Engineer: The target is a cytosine methyltransferase from an Acidobacteriota bacterium, possibly just one domain of it. The site spans strands, loops and nearby helices, and the binder is a nanobody, numbered sequentially along its chain.

Target sequence: MSHIFNRKRTEKQRKELRNSGTAAEAMLWKHLQRRQILGKKFRRQEGIGPYIVDFYCPECRVIVELDGAPHFEADEQEYDAERTNYLEELGMKVIRFENRTLYEDTERVLETIKQELRGRERR

Starting nanobody: EVQLVESGGGLVQPGGSLRLSCAASGRTSSILTMAWYRQAPGKGRELVAGITKSGRTGYADSVKGRFTISRDNAKNTLYLQMNSLRPEDTAVYYCAASEFPLSRRQFYNEDLYKYWGQGTLVTVSS

In silico complex, binder last:
């Protein structure tokens, strides 16, 4: 089997063929990018302290995350709680949607995001 | 920067075992999550297992119970013990690393891994 040299040159093509792993995030980003939601800027995969979040609106301090499955194991629940506490203590609002909700009711997801942004414009 | 070098791939019969290693070098103190990904011919790259520096792990359903991920933080080495191998495990296996302590959901997001190895081929065939 040949080695994988020049991986960066072919990585874009391979990512296009492997599109199943980030499809929900890409779909939501198409709606958030270019200030489409209430004129607000979103950043994707933003580092905040020790964590990285899916989408972040600096103007409103709103974090939007896609969550594909519930967490039942105690150490992952503990991680989630510590992470959420950290972000909220910085003044961020964290809202989460299941991937299924995004696919099945996109407008509801976008309207929920809009409501949260409106509620934080005065801050 | 960080470099990742995989080893341990090869040809093994169905039902057999194989142990992969991934040696990390460079600014390894910045690495907080490592993972194994694999890519079968004609398919996309998929998560096999991930592990954080604190020891939290996650596994793809297809390998749970058969594969064990571990890391030796002192040696900056990631391991994958693969037992009860099946022909569908045939793939190039890649080591990946992130500077963030990823959640289990985030283990599946290839874009969050800054560093990747060259891959090592595992073939499970009679």

How do they meet?

Analyst: Every structure and binding outcome here comes from computed models of the complex, with nothing measured. The binder's CDR3 loop makes most of the contacts. Its F100, P101 and L112 lie over the target's Y51 and I52 patch, its R104 pairs with target E73 and D75, and its R105 with target E25 and D54. From CDR2, R56 reaches target D75, E76 and Y79.

Engineer: Is the mutant with F to M at position 100 predicted to bind more strongly?

Analyst: No, it is predicted to bind more weakly. The binder's F100 rests against target Y51 and I52, whereas the methionine mutant has no reliable placement. A flexible chain may cover that patch less well than the ring. The starting design remains the incumbent, our best so far.

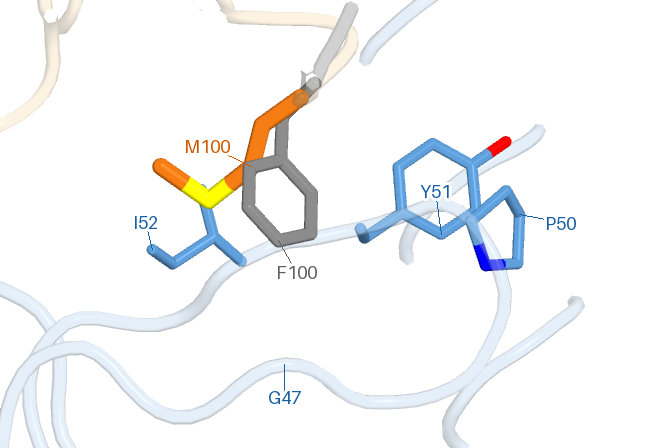
F to M at position 100, overlaid on the earlier pose, with the old side chain gray, the new one orange and target G47, P50, Y51 and I52 blue. In every panel, a dashed line is a polar contact in that particular model; some don't hold up in repeat predictions, and the text doesn't count them.

Engineer: Characterise the outcome of S to I at position 103, E to D at 110 and L to S at 112.

Analyst: Impaired binding is predicted. In the incumbent, S103 makes a backbone hydrogen bond with target Y79, E110 grazes target R18, and L112 lies against target Q45 and I52. The mutant cannot be placed with confidence. Losing leucine's nonpolar surface could matter, but no substitution is isolated.

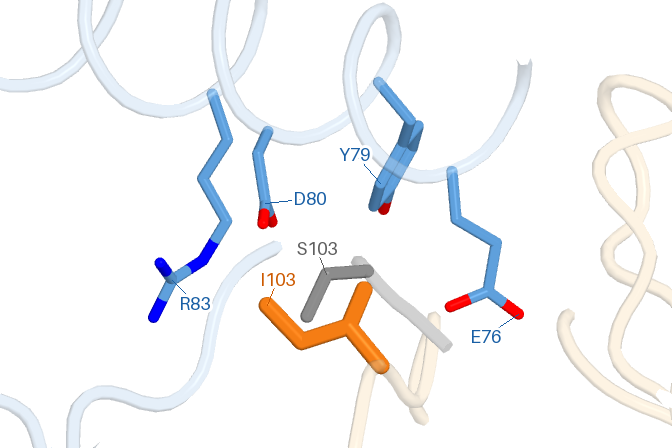
S to I at position 103, with target E76, Y79, D80 and R83.

Engineer: Would F to D at position 100, R to Y at 104 and D to E at 111 be a step backward?

Analyst: Yes, predicted binding worsens greatly, and no dependable pose emerges. The binder gives up the ring on target Y51 and I52 and the charge paired with target E73 and D75, while lengthening the acid paired with target K15. Any of these might contribute.

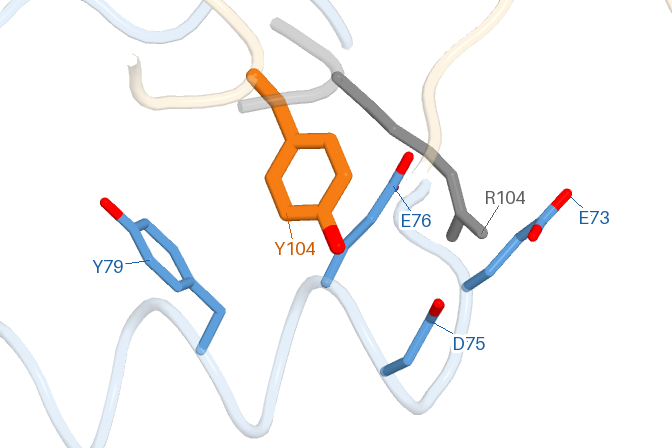
R to Y at position 104, with target E73, D75, E76 and Y79.

Engineer: Is R to Y at position 104 alone expected to strengthen binding?

Analyst: No, it is expected to weaken it. The mutant's pose is uncertain, but neutral tyrosine cannot replace arginine's salt bridges to target E73 and D75. The loss is smaller than the previous mutant's, suggesting that its other substitutions added to the harm.

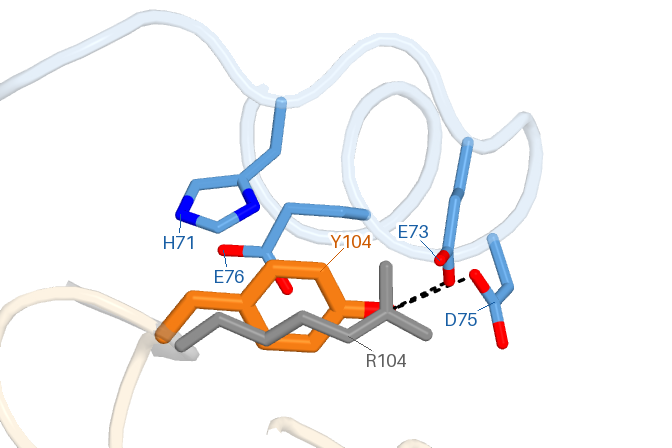
R to Y at position 104, with target H71, E73, D75 and E76.

Engineer: What comes of S to Y at position 103, N to D at 109 and D to E at 111?

Analyst: Impaired binding in the model, with no trustworthy pose. The incumbent's S103 sits against target Y79, N109 hydrogen-bonds to target E25, and D111 pairs with target K15. Tyrosine might crowd the helix, or aspartate might repel target E25, but the effects cannot be separated.

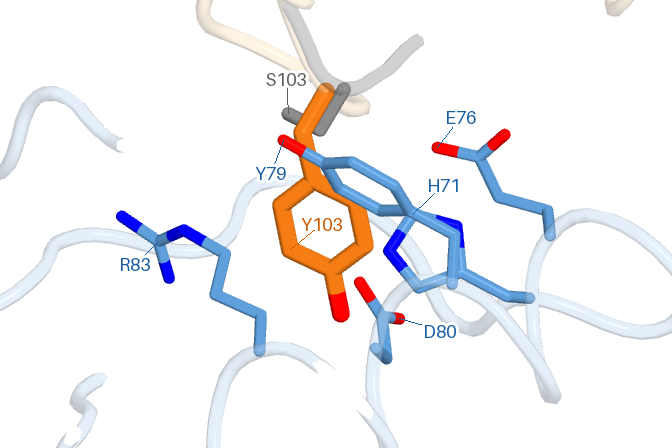
S to Y at position 103, overlaid on the earlier pose, with target H71, E76, Y79, D80 and R83.

Engineer: Would F to R at position 100, P to V at 101 and L to R at 112 set the binder back?

Analyst: No, it is a large predicted step forward, and this mutant becomes the incumbent. Where F100 touched target Y51 and I52, R100 lies along target G47, P50 and I52 and hydrogen-bonds to the backbone of target G49. The binder's V101 keeps proline's contacts with target Y51 and Y79 and adds a backbone-to-backbone hydrogen bond with target P50, plausibly because valine has the amide hydrogen that proline lacks.

The binder's R112 retains leucine's packing and adds a hydrogen bond to target Q45. As the pose shifts, binder R105 leaves target L66, and binder N109 loses its bond to target E25. The credit belongs to the set for now.

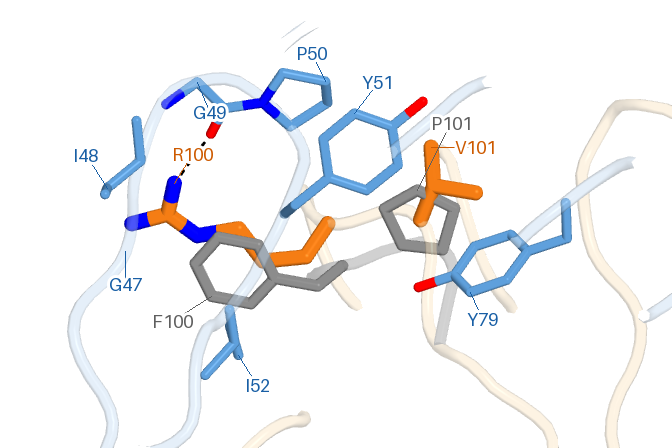
F to R at position 100 and P to V at 101, with target G47 through I52 and Y79.

Engineer: Does reverting R to L at position 112 give stronger predicted binding?

Analyst: Yes, it appears stronger in the model, and this is the new incumbent. With a shift in pose, the binder's L112 touches target I52 and gives up arginine's contacts with target Q45. A nonpolar neighbour may suit that isoleucine better. The earlier gain therefore seems to come from position 100, 101 or both.

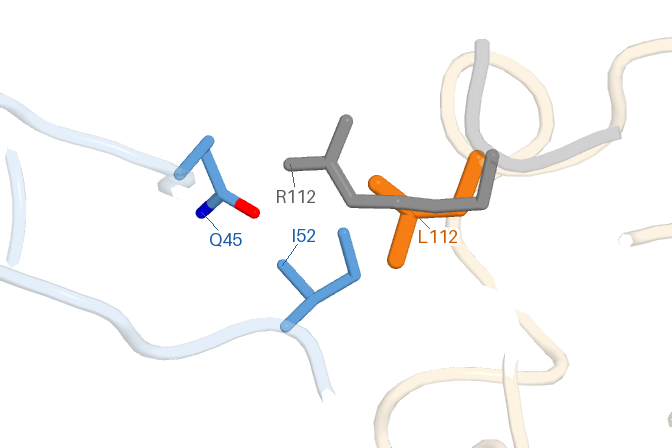
R to L at position 112, with target Q45 and I52.

Engineer: Characterise the outcome of E to R at position 99.

Analyst: Essentially unchanged predicted binding, so the incumbent stays. Neither residue holds a steady contact with the target. The pose shifts and binder R105 regains its hydrogen bond to the backbone of target L66, without evident benefit.

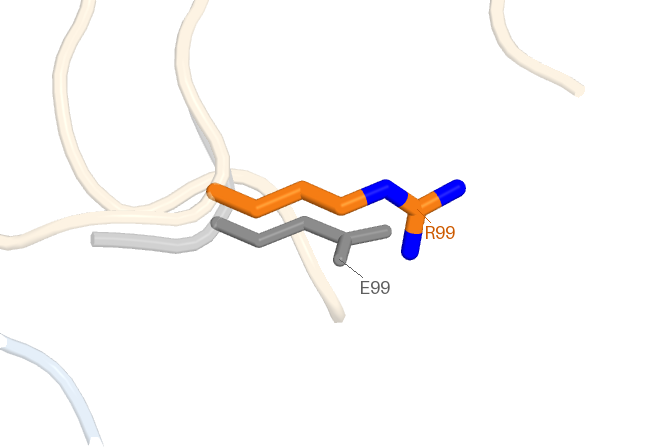
E to R at position 99, with no target residue near enough to draw.

Engineer: Would R to S at position 104 be a step backward?

Analyst: Yes, modelled binding worsens. The incumbent's R104 forms salt bridges with target E73, D75 and E76. Serine, in a shifted pose, offers only a hydrogen bond to target E76. This acidic cluster probably favors a long, positive side chain.

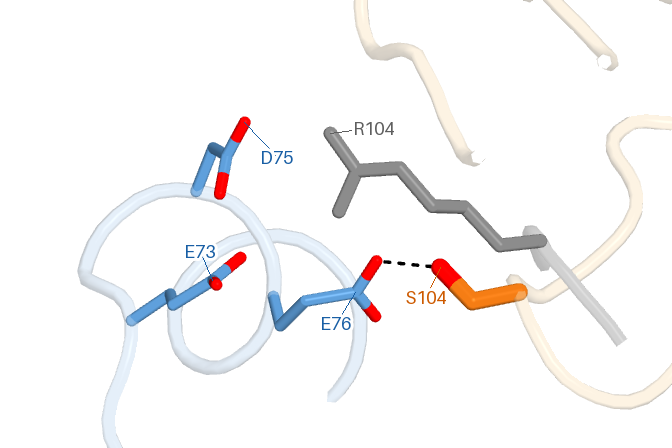
R to S at position 104, with target E73, D75 and E76.

Engineer: Is the mutant with S to M at position 103, Q to F at 106 and L to F at 112 predicted to bind more strongly?

Analyst: No, it is predicted to bind far more weakly, and its placement is unresolved. The incumbent's S103 touches target Y79, while its Q106 hydrogen-bonds to the backbone of target I52 and its L112 rests on that same residue. Phenylalanine cannot make glutamine's bond, and all three replacements add bulk, so lost bonding and crowding are both plausible.

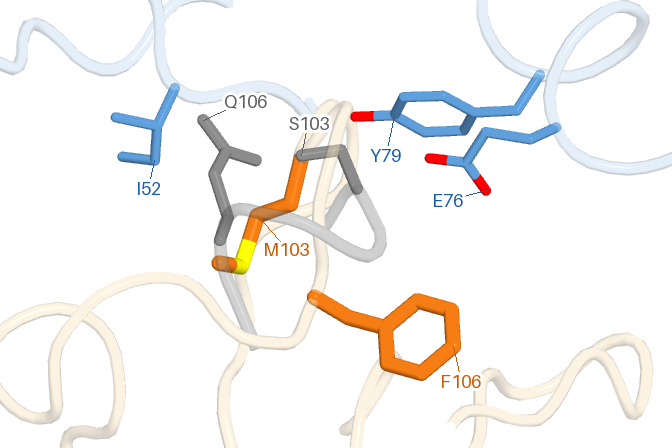
S to M at position 103 and Q to F at 106, overlaid on the earlier pose, with target I52, E76 and Y79.

Engineer: How does L to I at position 102 turn out?

Analyst: Severely impaired binding is predicted, with no reliable pose. The binder's L102 only brushes target I52 and Y79, so the contacts don't explain this. Isoleucine branches closer to the backbone and might alter the loop's shape.

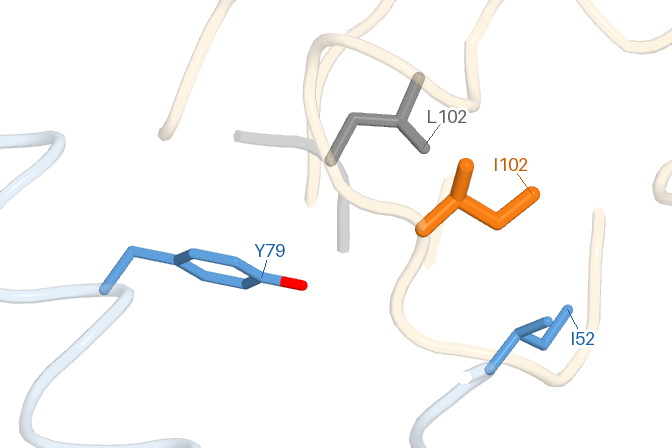
L to I at position 102, with target I52 and Y79.

Engineer: Would R to N at position 104 lose ground?

Analyst: Yes, predicted binding worsens. Like serine, asparagine trades the salt bridges for a hydrogen bond to target E76. The pose shifts, and binder R56 also loses its salt bridge to that glutamate. Tyrosine, serine and asparagine all fall short here, which points to a need for charge beyond simple polarity.

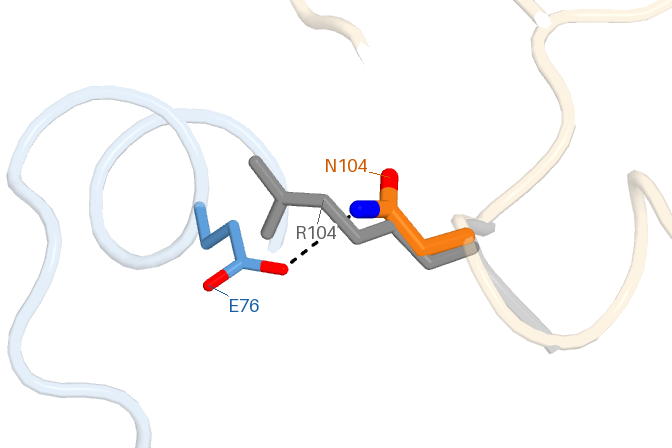
R to N at position 104, with the old binder overlaid on the new pose beside target E76.

Engineer: Is R to K at position 56 expected to tighten binding?

Analyst: No, weaker binding is expected. The binder's R56 lies against target D75 and Y79 and pairs with target E76, while lysine keeps only the Y79 contact. In the shifted pose, backbone hydrogen bonds from binder V101 to target Y79 and binder R104 to target E76 disappear, although binder R105 regains its bond to target L66. Since the charge is conserved, arginine's reach and broad, flat tip probably matter.

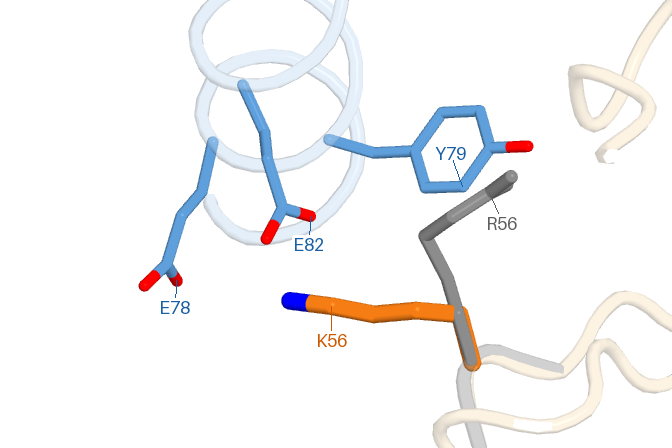
R to K at position 56, with the old binder overlaid on the new pose beside target E78, Y79 and E82.

Engineer: Characterise the outcome of Q to I at position 106.

Analyst: Greatly impaired binding in the prediction, which settles on no convincing pose. The binder's Q106 hydrogen-bonds to the backbone of target I52, and isoleucine's side chain cannot. The phenylalanine in the earlier combination has the same limitation, consistent with this bond helping to anchor the loop.

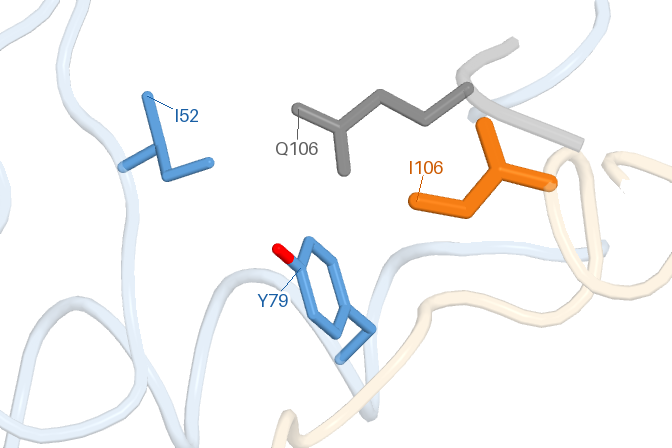
Q to I at position 106, with target I52 and Y79.

Engineer: Would L to I at position 102, E to F at 110 and L to Y at 112 be a step backward?

Analyst: Yes, computed binding worsens, and the pose is different. The incumbent's E110 forms a salt bridge with target R14, whereas F110 lies against target E16, L17 and S20. Binder I102 gains a backbone hydrogen bond to target Y79. Binder Y112 still touches target I52, adds target Q45 and hydrogen-bonds to target D54. These new contacts apparently do not make up for the original arrangement.

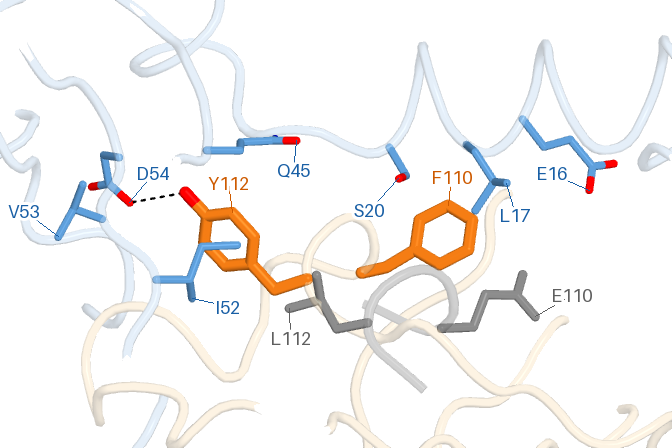
L to Y at position 112 and E to F at 110, with target E16, L17, S20, Q45, I52 and D54.

Engineer: Are N to A at position 109, D to R at 111 and K to D at 114 predicted to strengthen binding?

Analyst: No, they are predicted to weaken it. The incumbent's N109 and D111 only skim target Q45 and R14, respectively. In the shifted mutant, A109 has no lasting contact, while R111 pairs with target E25 and touches target Q45. Binder position 114 has no steady partner either way. The contacts leave this loss unexplained.

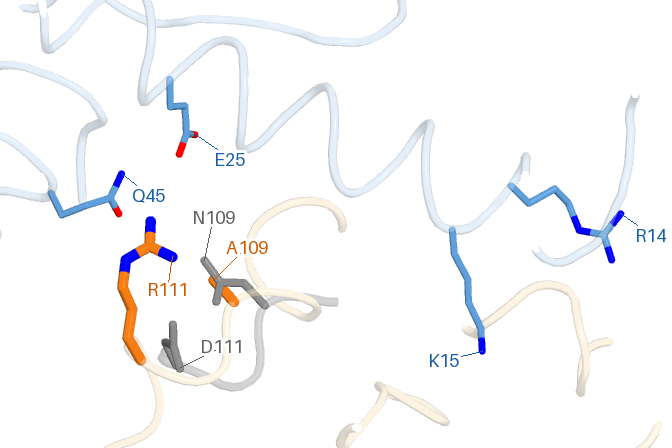
D to R at position 111 and N to A at 109, with target R14, K15, E25 and Q45.

Engineer: What is the outcome of R to H at position 56, R to I at 100 and K to Y at 114?

Analyst: Impaired predicted binding, in a different pose. Binder H56 lacks arginine's salt bridge to target E76, instead touching target E78 and Y79 and hydrogen-bonding to target E82. Binder I100 meets target T10 and I52 but loses the bond to target G49, and binder Y114 gains contact with target K12. Losing either arginine could contribute.

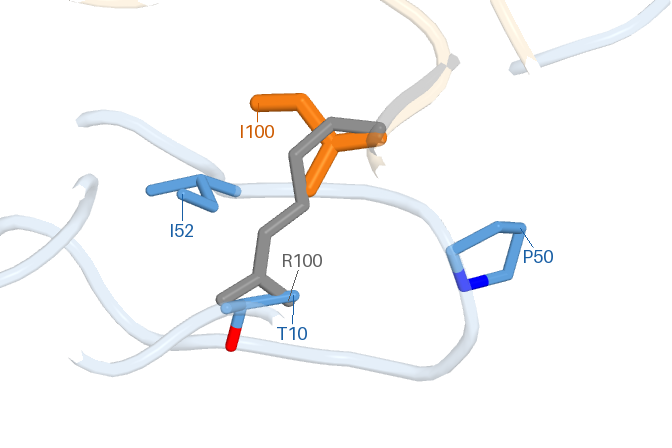
R to I at position 100, with the old binder overlaid on the new pose beside target T10, P50 and I52.

Engineer: Which design is best overall?

Analyst: The incumbent carrying F to R at position 100 and P to V at 101, with leucine restored at 112. Its predicted binding is far better than the starting design's, and its modelled interface is moderately confident.

Final sequence: EVQLVESGGGLVQPGGSLRLSCAASGRTSSILTMAWYRQAPGKGRELVAGITKSGRTGYADSVKGRFTISRDNAKNTLYLQMNSLRPEDTAVYYCAASERVLSRRQFYNEDLYKYWGQGTLVTVSS

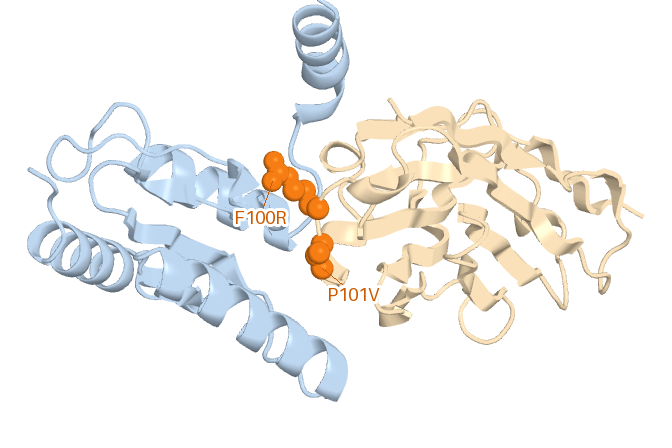
The final complex, with the target pale blue, the binder pale orange and the substituted side chains at positions 100 and 101 as orange spheres.

Engineer: What does this target want from a binder?

Analyst: The predictions favor a CDR3 that both covers the target's G47 to I52 stretch and hydrogen-bonds to its backbone. On the binder, that means R100 and V101, supported as a pair, glutamine at 106, and leucine over arginine at 112. They also favor arginines at 56 and 104 facing the target's acidic E73, D75 and E76. The binder's small S103 against target Y79, R105 paired with target D54 and E110 paired with target R14 complete the interface, though none is tested alone.

They argue against neutral residues at binder position 104, lysine at 56, nonpolar residues at 106 and isoleucine at 102. Even a conservative substitution can be costly here, and a new contact does not by itself mean stronger predicted binding.